Mutations in a helical minibinder designed against a bacterial HigB family toxin

An arginine-rich protein surface poses a problem of both charge and shape, since a partner must accommodate long, flexible cations as well as the nonpolar groups between them. The target here, a HigB family toxin from a bacterial type II toxin-antitoxin system, presents such a surface across several strands and their neighboring helices and loops. All structures and binding outcomes below come from prediction, not experiment.

Target sequence: MRVISKRPLRDFWQRHPEARPALEDWFRKASAVQAHSFAQLRETFGSADYVDGFTLFDVGGNRYRIAAVVHYDGQRLYVRQVMTHAEYDRNHWRRA

Starting binder sequence: DELEDLEDFIDELIDVLFDILEEASKMDPKDGKKFVKKHAKLLEKKAKKQYKKYKKKNKSKKDLKKLKEYYEDFKEFVKRFKKQLKKRLKQ

The two are predicted to dock like this:
């Protein structure tokens, strides 16, 4: 899928350099995947979840989260936010 | 780098659209739809203007192809965002 964009990942690993290898691996896999449904996406991203219109990816085991909107028909993935696990747990977005 | 600047600009517009959705969800569905339509149109105009500006400055076919792709990514997001908003507000 076309990932829009790599910038949120770069901004995150500038603050969290230890995350870079895992985030670059995620970007490569997301860029290469040709999933046409959430079920097919989970074949590549087995821990992916869907909450309130967002697809949530586990990155680096359980250390990081990426929230994105996936348009399967357009083969585009729009990154909303890159977070640590703790940041994901603390905020209100999409946990209910 | 002008191409990175456009990428950053499009990412910022997408973030603003996410914020507009959140604000619209607090409104009556009819007003929320109007609010999103108005602000999305303004952002599309800004994106088109910036696209034309970068296209005029760039001579590289590779960079112009990427520029067009970023602009199409933004337009596709707006199209589907409006559709998702209609569905969400009818609930």
């Amino acid at each position: 899928m076309r990932v829009i964009s790599k910038r949120p990942l770069r901004d995150f690993w500038q603050r969290h350099p230890e995350a870079r290898p895992a985030l670059e691996d995620w970007f490569r896999k997301a860029s290469a995947v040709q999933a046409h449904s959430f079920a097919q996406l989970r074949e590549t991203f087995g821990s992916a979840d869907y909450v309130d219109g967002f697809t949530l990816f586990d990155v680096g085991g359980n250390r990081y989260r990426i929230a994105a909107v996936v348009h399967y028909d357009g083969q585009r993935l729009y990154v909303r936010q890159v977070m640590t696990h703790a940041e994901y747990d603390r905020n209100h977005w999409r946990r209910a | 780098d002008e191409l990175e600047d456009l990428e950053d600009f499009i990412d910022e517009l997408i973030d603003v659209l996410f914020d507009i959705l959140e604000e619209a969800s607090k409104m009556d569905p009819k007003d929320g739809k109007k609010f999103v339509k108005k602000h999305a149109k303004l952002l599309e105009k800004k994106a088109k203007k910036q696209y034309k500006k970068y296209k005029k400055k760039n001579k590289s076919k590779k960079d112009l192809k990427k520029l067009k792709e970023y602009y199409e990514d933004f337009k596709e997001f707006v199209k589907r965002f409006k559709k998702q908003l209609k569905k969400r507000l009818k609930q």

The 91-residue binder meets the target with its first and third helices. Each step mutates the parent, the best design so far, and is compared with it. Mutations always refer to the binder, and target residues are marked as such.

Step 1 combines E23→K in helix 1 with R80→Y in helix 3. Binder E23 has no steady target contact, while binder R80 rests on target H71 and pairs with target D73. Predicted affinity rises sharply, and this design becomes the parent. Y80 lies against target V69 and H71, binder K83 takes over the salt bridge to target D73, and K23 makes no steady contact. Added nonpolar contact may help, but the contributions of the mutations cannot be separated.

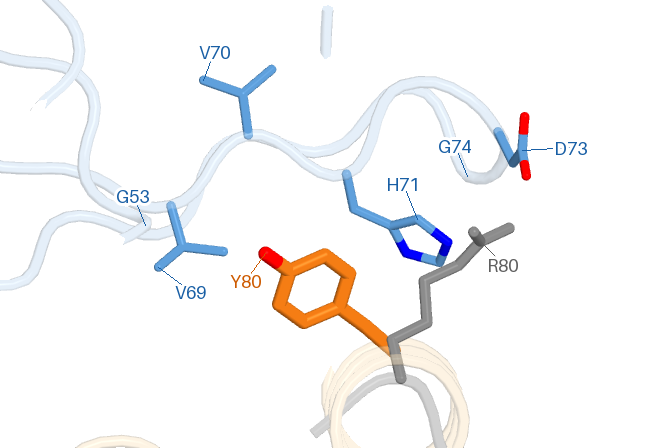
R80→Y near target V69, H71 and D73, with the old side chain in gray, the new one in orange and target residues in blue. Dashes in these pictures mark polar contacts in a single prediction; some don't hold up in repeat predictions, and the text doesn't count them.

Step 2 makes F77→T in helix 3, where the phenylalanine packs against target Y78 and shares a hydrogen bond with it involving the backbone. The mutation is predicted to impair binding. T77 still touches and hydrogen-bonds to target Y78, but binder F18 leaves target F54, and binder D15 replaces D19 and E22 as the partner of target R80. The large ring probably helps seat both helices.

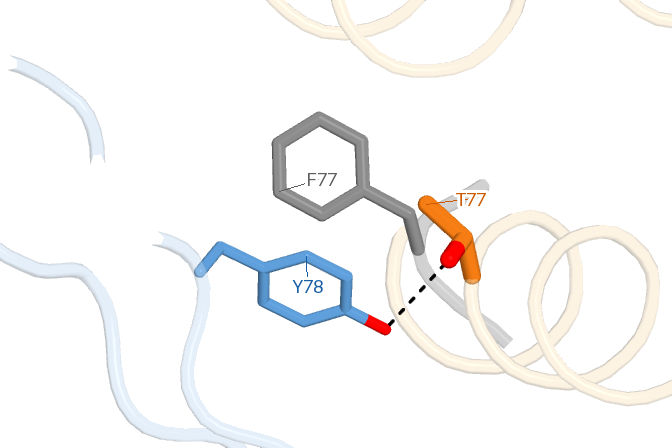
F77→T beside target Y78.

Step 3 pairs F18→A with D73→E. Binder F18, in helix 1, contacts target F54, V69, Y78 and R80. Binder D73, in helix 3, lies against target R2 and I4, forms salt bridges with target R2 and R76, and has a backbone-mediated hydrogen bond with target Y78. Computed binding goes down steeply. The binder can no longer be placed reliably, and either the lost ring or the longer acid could be responsible.

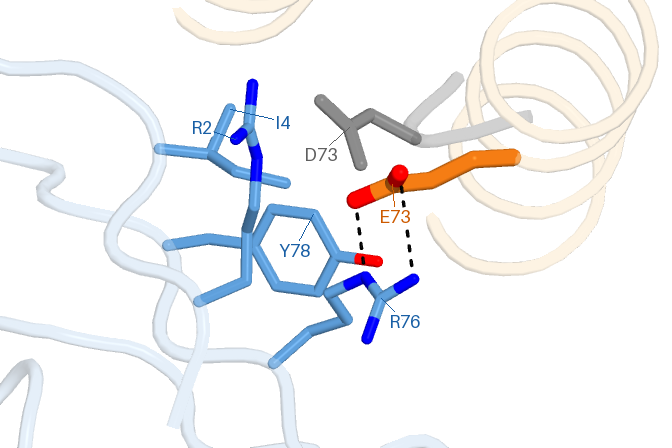
D73→E with target R2, I4, R76 and Y78.

Step 4 introduces E69→K in helix 3, replacing a glutamate that rests on target R2 and forms a salt bridge with it. This is expected to hurt binding. The lysine stays against the arginine, so an attraction probably becomes a repulsion.

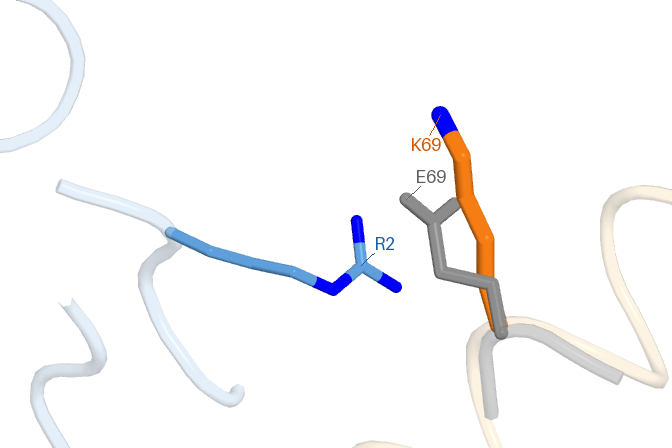
E69→K beside target R2.

Step 5 applies D73→E alone, at the aspartate that links target R2, I4, R76 and Y78. The mutation is predicted to destabilize the complex severely, and no dependable binding arrangement emerges. Because the charge is unchanged, the likely problem is an extra methylene in a closely fitted site. This mutation could account for step 3 by itself, leaving the cost of F18→A unknown.

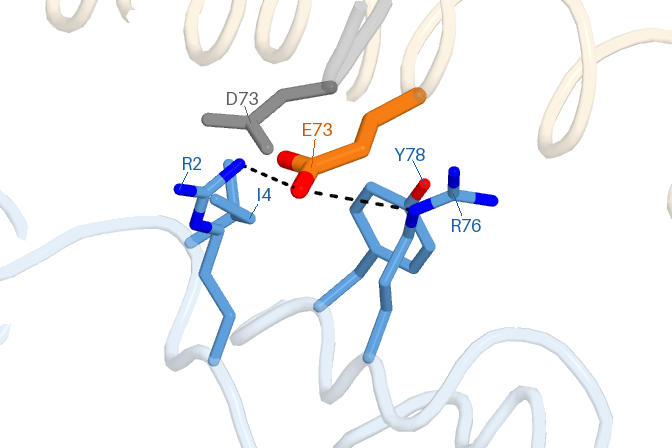
D73→E among target R2, I4, R76 and Y78.

Step 6 makes E12→D in helix 1, where the parent's glutamate only grazes target R7. Computed binding goes up, and the mutation is carried forward. D12 forms a salt bridge with target R7, as now do binder D11 and D15, with D11 also packing against it. The shorter acid may hold the arginine where neighboring carboxylates can share it.

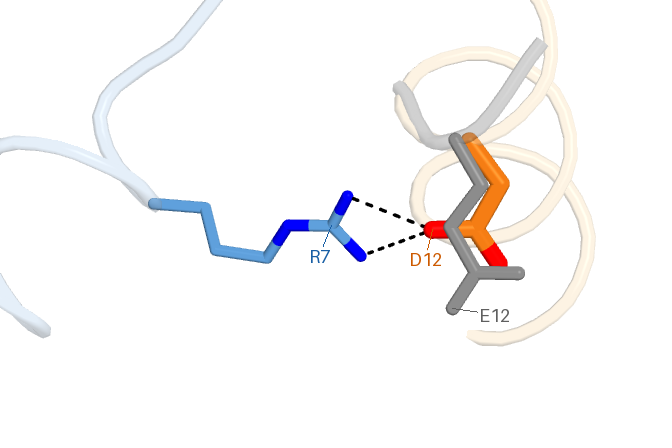
E12→D beside target R7.

Step 7 combines E22→N, E69→K and F77→M. In the parent, helix 1 residue E22 pairs with target R80, E69 pairs with target R2, and F77 lies on target Y78. Predicted affinity falls sharply. N22 only brushes target R95, K69 again sits near a like charge, and M77 retains contact with target Y78. Binder F18 loses target F54, and binder E76 loses its hydrogen bond to target H71. The charge reversal probably contributes, but the other mutations may add to the loss.

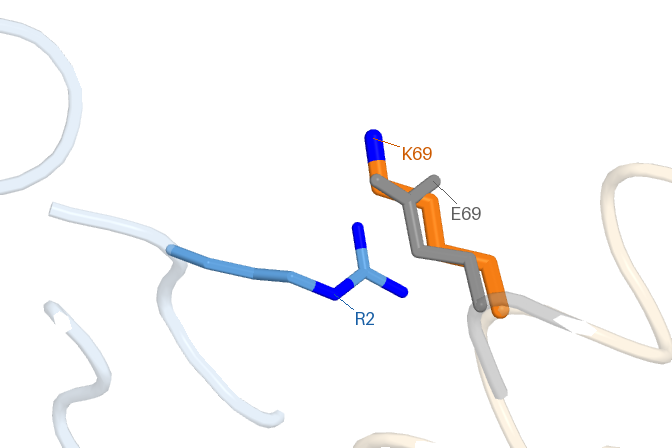
E69→K next to target R2.

Step 8 makes E22→Y, replacing the glutamate paired with target R80. Computed binding is essentially unchanged, and the parent is retained. The tyrosine settles against target R94 and R95, which suggests that packing can compensate for the lost salt bridge.

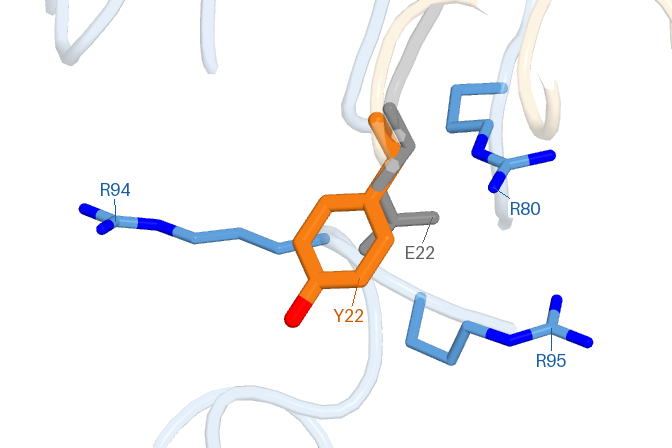
E22→Y near target R80, R94 and R95.

Step 9 brings together V36→L in helix 2, N58→T in a loop and E76→S in helix 3. Neither V36 nor N58 contacts the target steadily, whereas E76 hydrogen-bonds to target H71 and leans on target R76. The combination is predicted to impair binding. S76 keeps both partners and adds a hydrogen bond to target Y78, binder F18 gains contact with target V79, and L36 and T58 remain uninvolved. These contacts do not explain the loss.

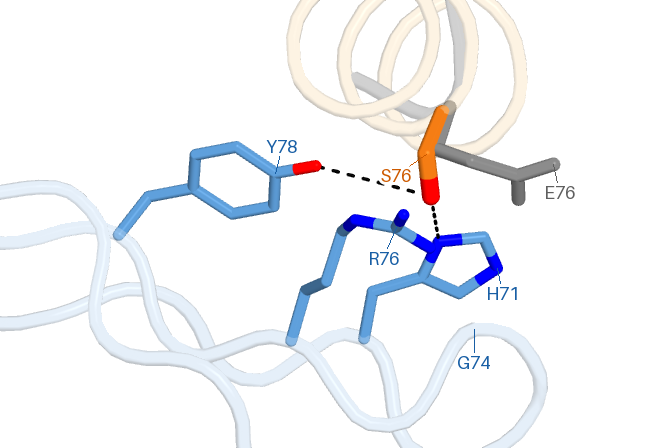
E76→S with target H71, R76 and Y78.

Step 10 pairs D73→V with F77→W, changing the acid between target R2 and R76 and the ring against target Y78. These mutations are expected to hurt binding greatly. The position of the binder becomes uncertain. Valine cannot form the aspartate's salt bridges and tryptophan may crowd the site, although neither effect is isolated.

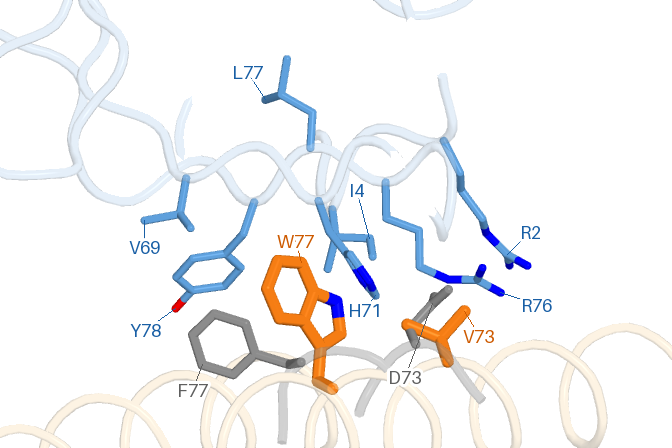
D73→V and F77→W near target R2, I4, R76 and Y78.

Step 11 combines D12→E, E72→Y and Y80→T. Binder D12 pairs with target R7, E72 in helix 3 hardly reaches target R76, and Y80 covers target V69 and H71. Computed binding drops steeply. E12 keeps a salt bridge to target R7, but binder D11 and D15 lose theirs. Y72 remains marginal, and T80 hydrogen-bonds to target H71 without reaching V69. The thinner acidic cluster and smaller side chain at 80 plausibly outweigh new contacts from binder F18 to target V79 and from binder Q84 to the backbone of target G53.

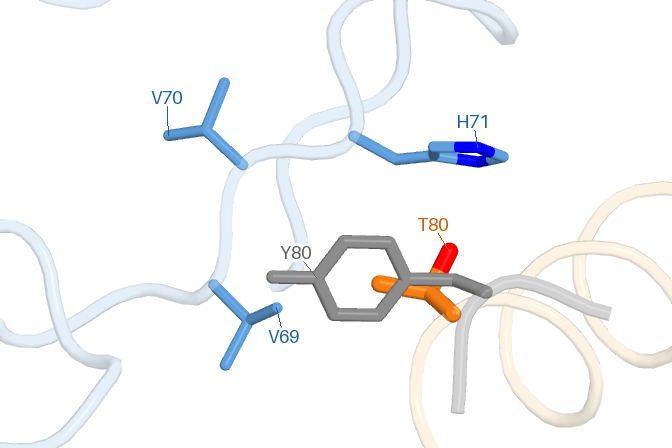
Y80→T beside target V69, V70 and H71.

Step 12 makes E72→D and E76→V, at glutamates that respectively graze target R76 and contact target H71 and R76. Predicted affinity stays about level, so the parent stands. D72 remains marginal, and V76 packs on target R76 without the hydrogen bond to H71. Binder K83 also loses its salt bridge to target D73. These polar contacts appear dispensable in this setting.

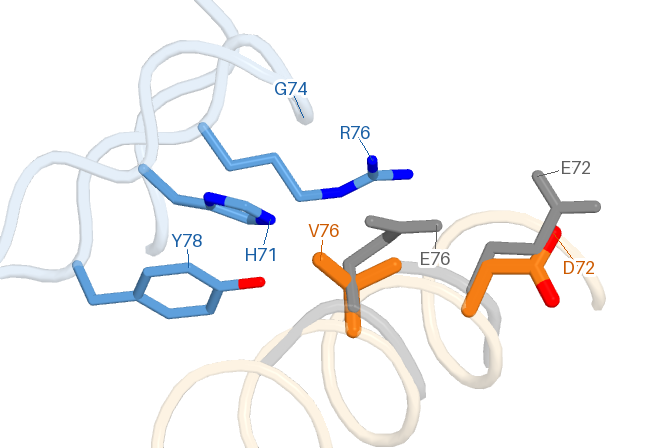
E76→V and E72→D near target H71, R76 and Y78.

Step 13 pairs D12→E with E22→N, at the acids bound to target R7 and R80, respectively. The complex is predicted to be strongly destabilized. E12 has no steady contact, and N22 only skims target R94, R95 and A96. Binder D11 stops packing on target R7, D15 loses its salt bridge there, and F18 leaves target F54. Undoing step 6 probably contributes, and asparagine seems to offer neither the charge of glutamate nor the packing of tyrosine.

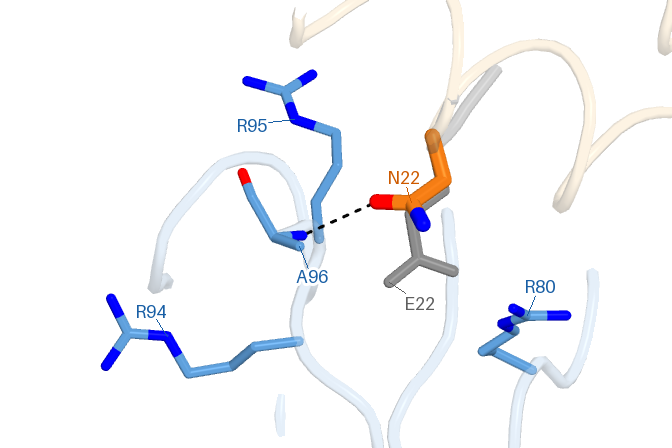
E22→N near target R80, R94, R95 and A96.

Step 14 introduces F77→D at the ring resting on target Y78. Predicted affinity falls a long way. D77 forms salt bridges with target R2 and R76 and keeps contact with Y78, but the binder shifts. Binder D11 and D15 release target R7, D15 turns to target R80, D8 pairs with target R10, and F18 leaves target F54. As with threonine, a small polar group seems unable to preserve the arrangement that the ring supports.

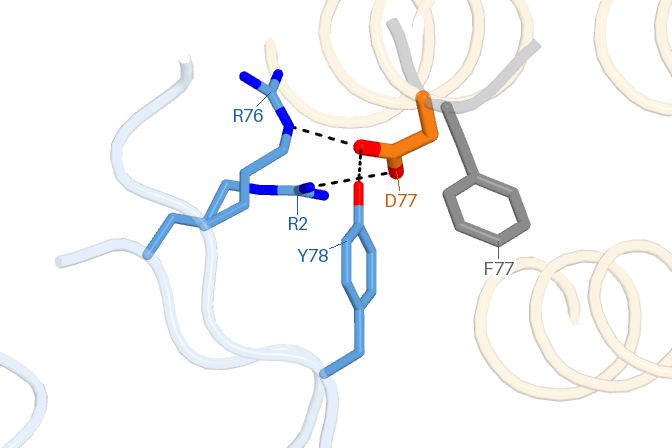
F77→D with target R2, R76 and Y78, the old binder superimposed on the new pose.

Step 15 combines E76→L with F77→M, where the glutamate contacts target H71 and R76 and the phenylalanine contacts target Y78. The pair is predicted to impair binding severely. L76 rests on target R76 without bonding to H71, and M77 keeps the contacts with target Y78. These modest changes do not account for so large a loss. Since step 12 tolerates valine at 76, the missing aromatic ring is a reasonable but unproven suspect.

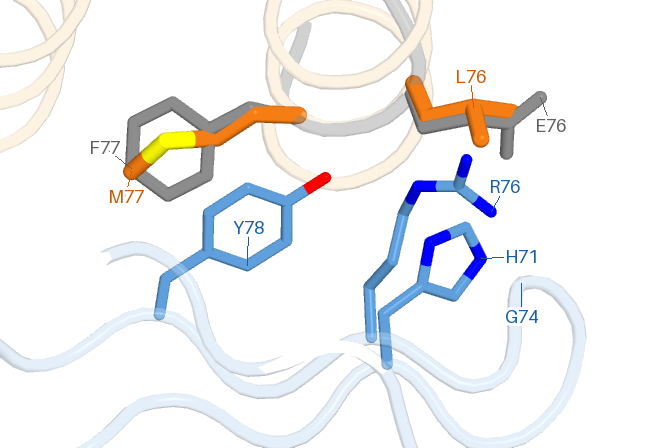
E76→L and F77→M near target H71, R76 and Y78.

Step 16 makes D11→N and D19→L in helix 1, together with E76→K. Binder D11 hydrogen-bonds to target S5 and pairs with target R7, D19 pairs with target R80, and E76 contacts target H71 and R76. Computed binding goes down sharply. The binder shifts, with N11 bonding to the backbone of target I4 and V79, L19 making no steady contact and K76 scarcely reaching target H71. Binder D8 and D15 lose their salt bridges to target R7, and F18 leaves target Y78. Removing so much negative charge probably suits this basic surface poorly.

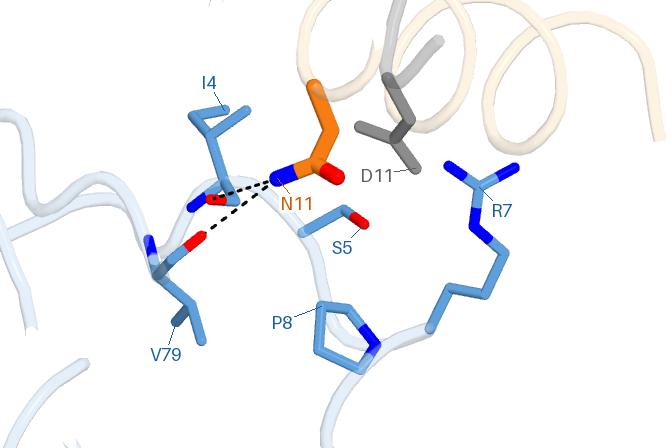
D11→N near target I4, S5, R7 and V79.

Step 17 combines E22→I, Y80→R and F81→I. Binder E22 pairs with target R80, Y80 lies on target V69 and H71, and F81 in helix 3 touches target V69. Predicted affinity rises greatly, and all three mutations are kept. I22 packs against target F54, R94, R95 and A96, while binder D19 and K23 gain contact with target A96 and F18 with target V79. The restored arginine covers target V69 and H71 and hydrogen-bonds to the backbone of target V70, whereas I81 has no steady contact. Extended packing around position 22 is a plausible cause, though no mutation is isolated.

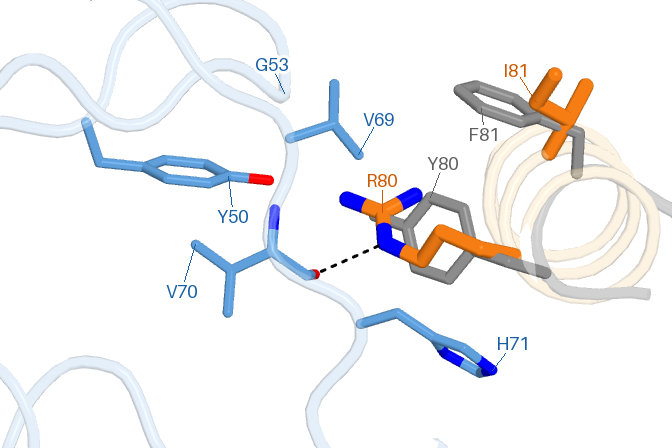
Y80→R and F81→I near target V69, V70 and H71.

The design from step 17 is the best overall. Its interface is modelled with confidence, and it is predicted to bind far better than the starting design, from which it differs by E12→D, E22→I, E23→K and F81→I.

Final binder sequence: DELEDLEDFIDDLIDVLFDILIKASKMDPKDGKKFVKKHAKLLEKKAKKQYKKYKKKNKSKKDLKKLKEYYEDFKEFVKRIKKQLKKRLKQ

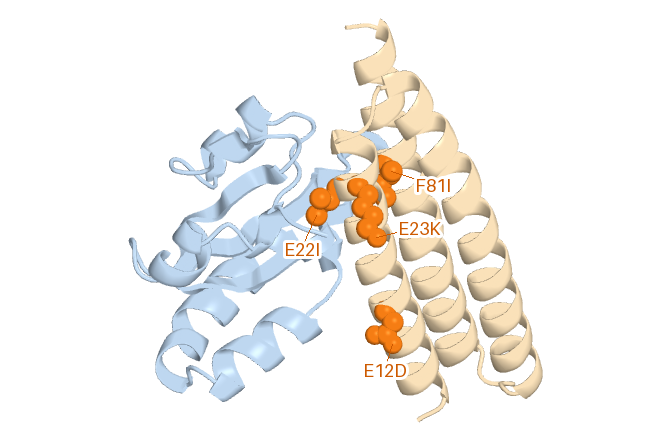
The final complex, with the target in pale blue, the binder in pale orange and side chains that differ from the start as orange spheres.

The predictions favor a binder that surrounds a nonpolar center with precisely placed acids. Aspartates at binder positions 8, 11, 12 and 15 gather around target R7, D19 meets target R80, E69 meets target R2, and D73 fits between target R2 and R76. Length matters alongside charge, with aspartate preferred to glutamate at 12 and especially at 73.

At the center, the predictions favor phenylalanine at binder position 77 against target Y78. Binder F18 spans target F54, V69 and Y78, although its contribution is never tested alone. Position 22 accepts a side chain that packs toward target R94 and R95, with isoleucine in the best design, and position 80 accommodates tyrosine or arginine across target V69 and H71. Positions 72 and 76 allow some variation. The changes to avoid are a positive charge at 69, a longer acid at 73, a small polar residue at 77 and, on the evidence of combined mutations, asparagine at 22 or wholesale removal of the interface acids.